# Designing a minibinder for a WXG100 protein

The target is a WXG100 family type VII secretion target from Micromonosporaceae.

Target sequence: MPLMYYVDMDAVRAAITTIRTERDTVDELLTGIEGALDSATAVWSGPAASTFADLSQQLVGANTDLIDAIDAIIGRMQTTLDNYERTETANYYTIRGT

Starting binder: MSELEELLEAAKEEIEDESEKSGDEALEKYEAYIPESEGDDKDKKKFLKVYNSIKGFIKDVKKVLKKLKKPLKKFLKALKKSQ

Modelled complex:
Amino acid sequence: MPLMYYVDMDAVRAAITTIRTERDTVDELLTGIEGALDSATAVWSGPAASTFADLSQQLVGANTDLIDAIDAIIGRMQTTLDNYERTETANYYTIRGT
Amino acid sequence: MSELEELLEAAKEEIEDESEKSGDEALEKYEAYIPESEGDDKDKKKFLKVYNSIKGFIKDVKKVLKKLKKPLKKFLKALKKSQ
């Protein structure tokens, strides 16, 4: 008879992996736009150039904070998974062997 | 478990609000810098190219953030069914 405590750990791991993949996609998009903004800022001249650079830095900063928030969510999900795996392992061996 | 669910839902909502706010504010500020009296056509083309890149970036980020909803729900459901 299967254990009533068994969690679909593959589904839990897959969900975390999917969110990590999406976080990496945001990071790649941010890296791409940073390059485009740096290139434009480097050759941009005129009175608006400093204001444009400031707006560009604000955009990058907000999206860096977004990535940090996603990383915090991933961290909490991973800690929950690690704790659950430890409890599941202890229960499994207790039932089976000793 | 309901505390973890509340924290994850609050964090998800905060991320969505932050992205929408910062994206829309950035686009509005850049749109204000499309002046009709700005120099020659080369500078105008450079600005529009960057503006369109930013617009695409914000759109792509919003699309990615919407993809986070489903795996978060699946994660919570998988843990709840263990009870």
């Amino acid at each position: 008879m299967p254990l009533m405590y068994y969690v679909d750990m593959d589904a839990v791991r897959a969900a975390i992996t999917t969110i990590r993949t999406e976080r990496d996609t945001v990071d790649e998009l941010l890296t791409g736009i940073e390059g485009a903004l740096d290139s434009a800022t480097a050759v941009w001249s005129g009175p608006a150039a400093s204001t444009f650079a400031d707006l560009s830095q604000q955009l990058v900063g907000a999206n860096t904070d977004l990535i940090d928030a996603i990383d915090a969510i991933i961290g909490r999900m991973q800690t929950t998974l690690d704790n659950y795996e430890r409890t599941e392992t202890a229960n499994y061996y207790t039932i089976r062997g000793t | 478990m309901s505390e973890l669910e509340e924290l994850l839902e609050a964090a998800k909502e905060e991320i969505e609000d932050e992205s929408e706010k910062s994206g829309d504010e950035a686009l509005e500020k850049y749109e204000a810098y499309i002046p009709e009296s700005e120099g020659d056509d080369k500078d105008k083309k450079k600005f529009l190219k960057v503006y369109n890149s930013i617009k695409g970036f914000i759109k792509d980020v919003k699309k990615v953030l919407k993809k986070l909803k489903k795996p978060l729900k699946k994660f919570l459901k998988a843990l709840k069914k263990s009870q």

Every structure and binding outcome here is predicted, and none is measured.

## Helix 2 and the tail

Binder Val61 grazes target Leu29, Asn63 and Leu66, while Ser82, in the binder's tail, rests on target Val7. How would you describe the impact of Val61His and Ser82Ala?

Strongly negative, by prediction. No reliable bound arrangement emerges, so the starting design stays. Histidine may be too large and polar for valine's place, but no contacts are available to confirm this.

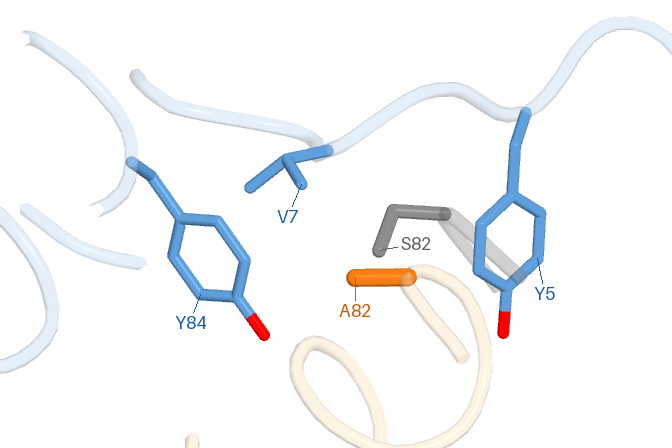
Ser82Ala near target Tyr5, Val7 and Tyr84, with the old side chain gray, the new one orange and target residues blue. Only one of the repeated predictions is pictured each time, with dashes for its possible hydrogen bonds; some don't hold up in repeat predictions, and the text doesn't count them.

On binder helix 2, Phe47 meets target Trp44, and Leu72 meets target Ile19 and Met77. Would you keep a variant with Phe47Asp and Leu72Pro?

Drop it; predicted binding suffers badly, with no convincing complex. Both changes are suspects: aspartate puts a charge into an aromatic contact, and proline tends to disrupt helices.

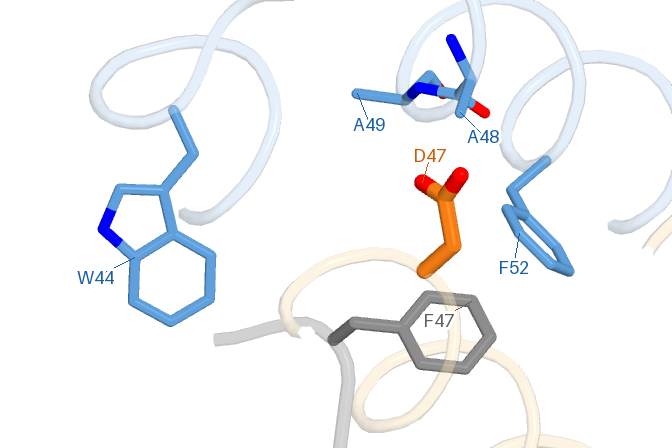
Phe47Asp beside target Trp44 and Phe52.

## Contacts along both helices

Tyr30, on binder helix 1, lies against target Phe52 and Leu55 and hydrogen-bonds to Ser56 and the Leu55 and Ser56 backbone. Lys67, on helix 2, touches target Glu22. Are Tyr30Met and Lys67His likely to make the binder stickier?

No, it is predicted to be less sticky. Both new residues preserve the packing, but Met30 lacks tyrosine's hydroxyl and loses its hydrogen bonds. That plausibly explains the decline, though His67 may contribute.

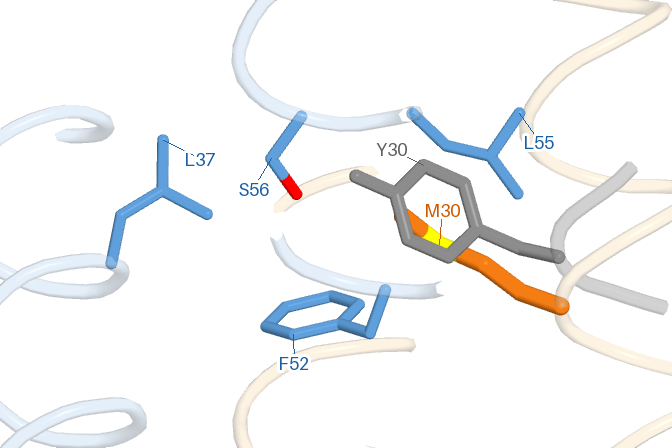
Tyr30Met among target Phe52, Leu55 and Ser56.

On binder helix 1, Leu4 touches target Thr80, while Lys29 touches target Leu55 and hydrogen-bonds to Gln58. If we introduce Leu4His and Lys29Ala, should we expect improvement?

No, expect no meaningful difference; the starting design stays. Both positions retain their packing partners. The Gln58 bond and some contacts near the binder's C-terminus disappear, suggesting that they are dispensable here.

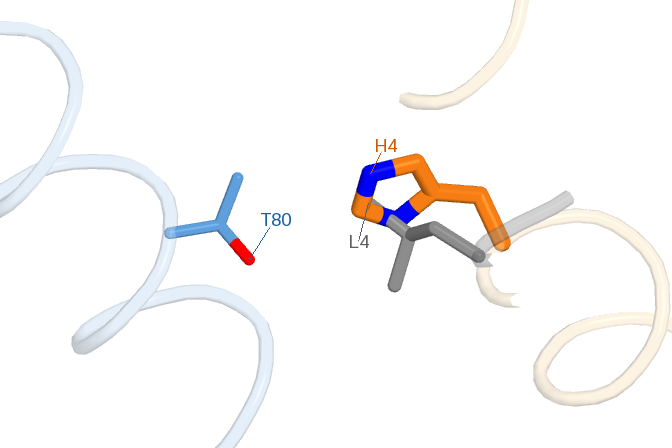
Leu4His next to target Thr80.

On binder helix 2, Ser53 brushes target Ile33, and Phe75 nestles among target Val12, Ile16, Met77 and Thr80. What is the expected outcome of Ser53Gly and Phe75Ser?

Greatly diminished binding is predicted, and the binder cannot be placed reliably. Serine probably leaves a hydrophobic pocket unfilled, while glycine may loosen the helix.

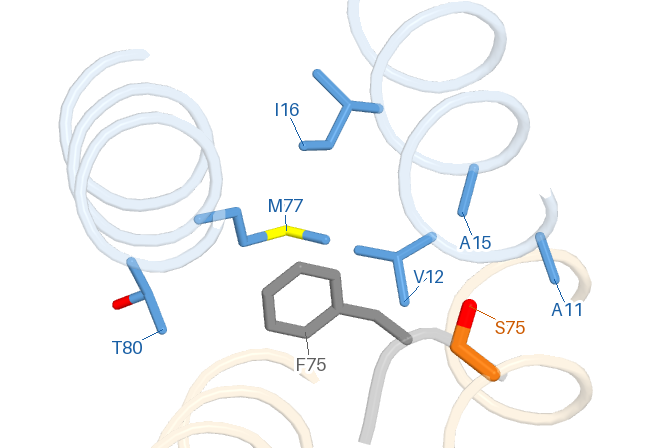
Phe75Ser among target Val12, Ile16, Met77 and Thr80.

Binder Tyr30 packs and hydrogen-bonds at the target's Phe52, Leu55 and Ser56 patch, and Lys46, on helix 2, leans on target Trp44. What impact would Tyr30Lys and Lys46His have?

A very negative one is expected, with no dependable complex. Lysine probably suits this largely nonpolar patch poorly, being charged and lacking a ring, although this trial cannot separate the two changes.

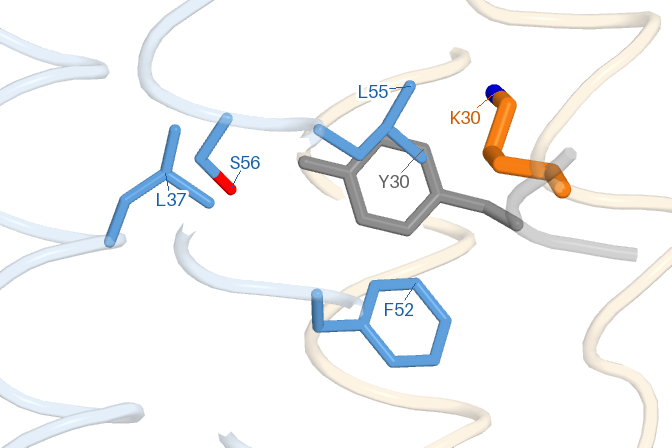
Tyr30Lys near target Phe52, Leu55 and Ser56.

Along binder helix 2, Ile54 contacts target Leu37 and Leu59, and Leu65 contacts target Leu66. Would you keep or drop Ile54Asn with Leu65His?

Drop the pair; modelled binding is far worse, and no trustworthy arrangement appears. Polar side chains facing these leucines would presumably shed water without gaining hydrogen bonds in return.

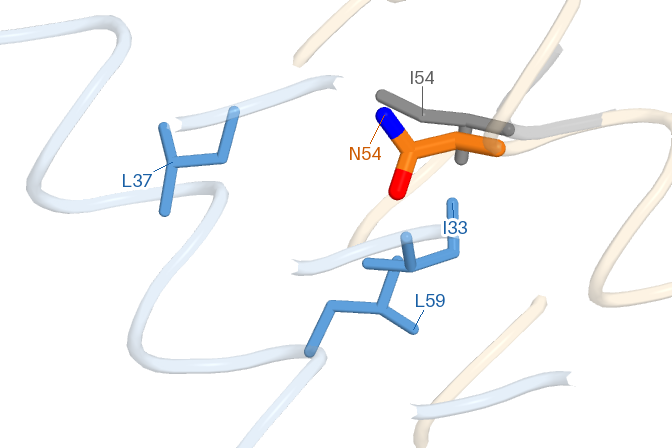
Ile54Asn facing target Ile33, Leu37 and Leu59.

## The binder's C-terminal end

Binder Phe75 fills the space among target Val12, Ile16, Met77 and Thr80, and binder Ser82 touches target Val7. Are Phe75Ser and Ser82Ile likely to make it stickier?

No, expect a weaker hold. Ser75 only skims target Val12, Ala15 and Met77, and binder Leu72 loses Met77. Ile82 reaches target Tyr5 and Tyr84, but that packing apparently cannot replace the missing ring.

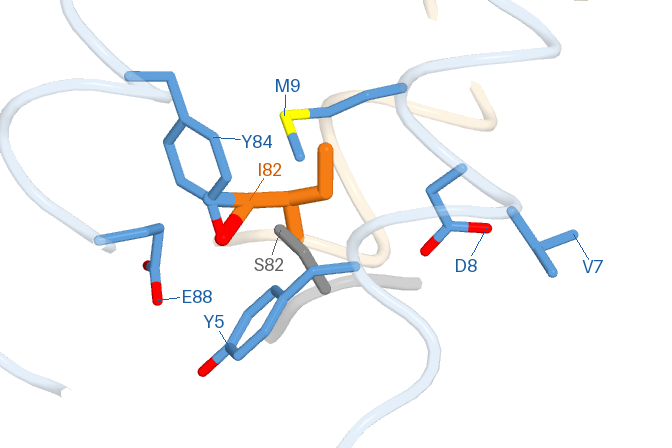
Ser82Ile near target Tyr5, Val7 and Tyr84.

Binder Lys67 lies against target Glu22, and Pro71, further along helix 2, against target Ala15, Thr18 and Ile19. Should we expect Lys67His and Pro71Leu to improve the binder?

No, expect a decline. His67 hydrogen-bonds to target Glu22, but Leu71 keeps only Thr18 and Ile19. Binder Phe57 also loses target Leu59 and Asn63, and binder Leu68 loses Glu22, so the helix may sit less snugly.

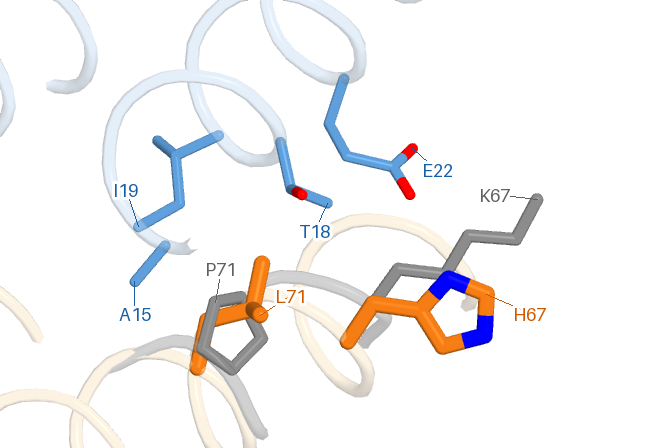
Pro71Leu and Lys67His beside target Ala15, Thr18, Ile19 and Glu22.

## Helix 1 and the flanking patches

On binder helix 1, Leu4 meets target Thr80, and Tyr33 covers target Ala48, Thr51 and Leu55. What binding outcome do you expect from Leu4Ala and Tyr33Leu?

Improved binding is predicted, and this becomes the best design so far. Ala4 hardly reaches Thr80, while Leu33 trades target Ala48 for Phe52. Binder Val50 gains target Ala40 and binder Glu14 gains Ala69, though some helix 2 contacts lapse. Leucine may fit the hydrophobic patch better than bulky tyrosine, but neither change is tested alone.

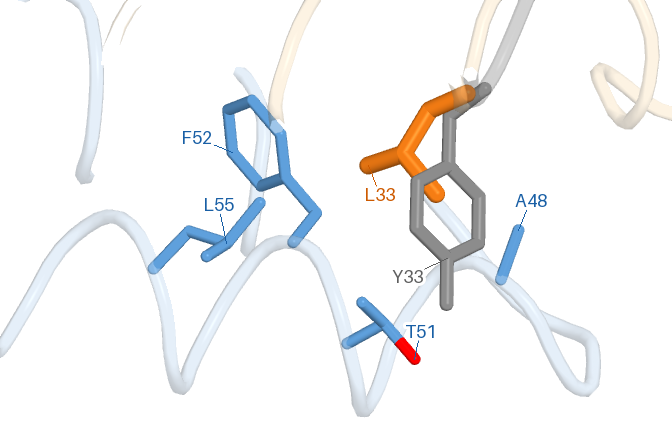
Tyr33Leu among target Ala48, Thr51, Phe52 and Leu55.

In that design, Leu7 on helix 1 touches target Arg76, and binder Pro71 still meets target Ala15, Thr18 and Ile19. How would you describe the impact of Leu7Phe and Pro71Arg?

Positive, by prediction, and both changes carry forward. Phe7 spreads across target Ala72, Ile73 and Arg76. Arg71 keeps target Thr18 and Ile19 and adds a salt bridge to Glu22. Binder Ala4 gains target Arg76 and Thr79, and binder Glu5 gains Thr80, while contacts further along helix 1 recede. The broader ring, the charge pairing or both could explain the gain.

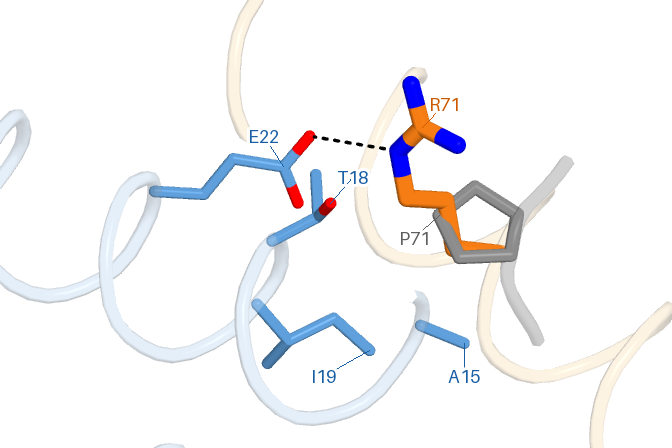
Pro71Arg beside target Thr18, Ile19 and Glu22.

Binder Gly23, on helix 1, has no consistent partner, while binder Phe47 now touches target Trp44 and Phe52. Would you keep or drop Gly23Gln with Phe47Leu?

Either way, predicted binding hardly shifts, so the best design so far stays. Gln23 contacts target Leu59 and hydrogen-bonds to Asn63; Leu47 keeps target Trp44 but exchanges Phe52 for Val43. A gain at one position may offset a loss at the other.

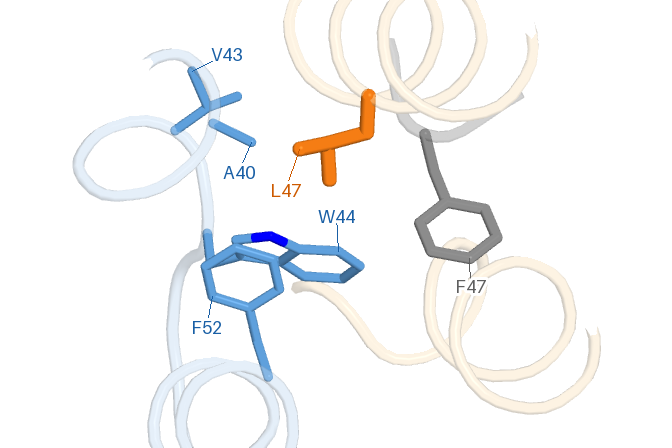
Phe47Leu near target Val43, Trp44 and Phe52.

## The middle of the interface

Ala26, on binder helix 1, grazes target Leu59. Phe57, on helix 2, sits among target Leu29, Leu30, Ile33, Leu59 and Asn63. Are Ala26Val and Phe57Tyr likely to make the binder stickier?

No, it is predicted to be much less sticky. Val26 contacts target Gln58 and Leu59, but Tyr57 loses Leu30, Leu59 and Asn63 while gaining Gly32. Binder Glu18 also approaches the like-charged target Asp65. The added hydroxyl may displace the ring, or valine may crowd the interface.

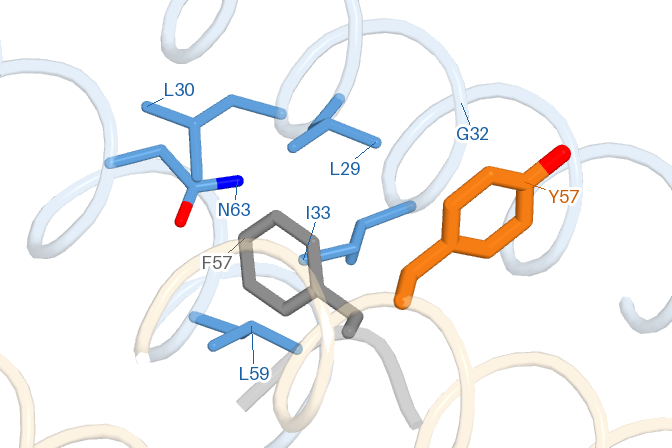
Phe57Tyr among target Leu29, Gly32, Ile33 and Leu59.

Binder Ala26 lightly touches target Leu59, and binder Ile54 now rests on target Ile33 and Leu37. If we introduce Ala26Val and Ile54Leu, should the binder improve?

No, expect a steep decline. Leu54 keeps both partners and Val26 meets target Leu55 and Leu59, but binder Tyr30 loses its bond to the Leu55 backbone. As in the previous trial, contacts at the binder's N-terminus fall away. The shared Ala26Val may wedge helix 1 out of position, though it is never isolated.

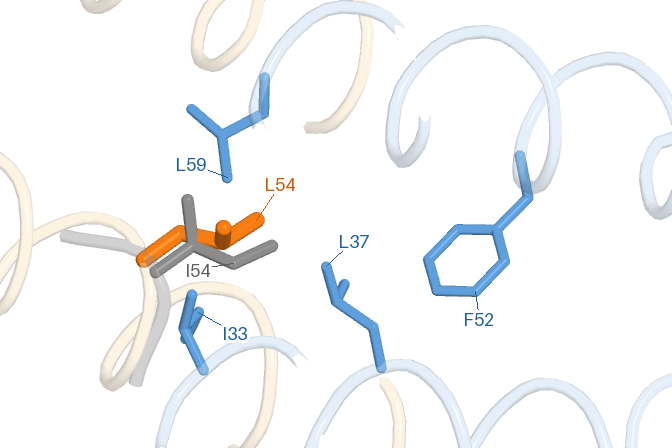
Ile54Leu facing target Ile33 and Leu37.

## Outer and central packing

Ala11, on binder helix 1, touches target Ile73, and binder Phe47 meets target Trp44 and Phe52. What is the expected outcome of Ala11Arg and Phe47Ile?

Expect diminished binding. Arg11 retains target Ile73 while binder Phe7 loses it, and Ile47 keeps only Trp44. Arginine may crowd the neighbouring ring, and isoleucine may lack the reach to span both target aromatics.

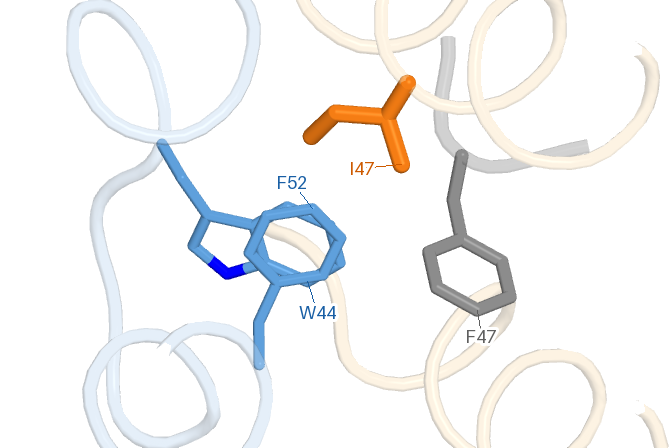
Phe47Ile beside target Trp44 and Phe52.

Binder Ala4 contacts target Arg76 and Thr79, and binder Leu65 contacts target Leu66. What impact would Ala4Met and Leu65Asp have?

A strongly negative one is predicted. Met4 meets target Arg76 and Thr80, but the new aspartate scarcely reaches Leu66. Helix 1 loses some packing, and binder Glu18 nears target Asp65. Putting a charge into a hydrophobic contact is a likely cause, though methionine's bulk may contribute.

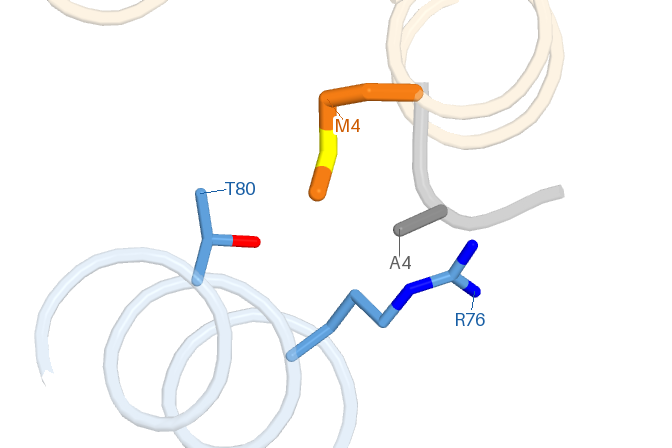
Ala4Met near target Arg76 and Thr80, with the old binder laid onto the new pose.

## The whole interface

The best design overall carries Leu4Ala, Leu7Phe, Tyr33Leu and Pro71Arg. Its interface is confidently modelled, and its predicted binding is far better than the starting design's.

Final sequence: MSEAEEFLEAAKEEIEDESEKSGDEALEKYEALIPESEGDDKDKKKFLKVYNSIKGFIKDVKKVLKKLKKRLKKFLKALKKSQ

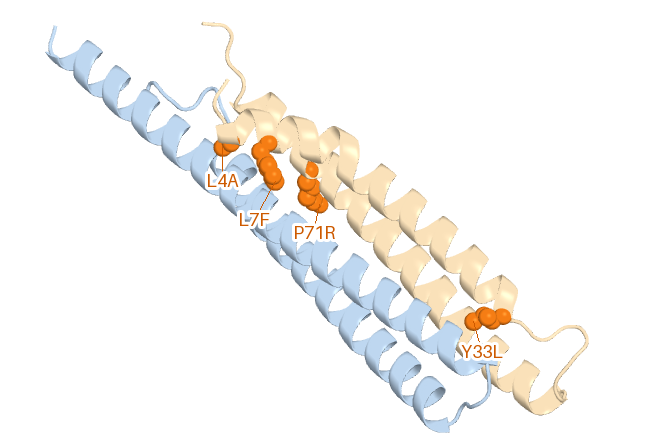
The final complex, with the target pale blue, the binder pale orange and side chains that differ from the start as orange spheres.

The predictions favor a hydrophobic stripe along binder helix 2: rings at Phe57 and Phe75, aliphatic side chains at Ile54, Leu65 and Leu72, and phenylalanine or perhaps leucine at position 47. On helix 1, they favor Tyr30 for both packing and hydrogen bonding. They also favor small Ala4 together with Leu33, which reaches target Phe52, and aromatic Phe7 together with Arg71, which pairs with target Glu22.

Because the changes come in pairs, each single-position preference is an inference. The predictions argue against polar or charged replacements in the hydrophobic stripe, new helix breakers, and larger side chains at binder Ala26 and possibly Ala11.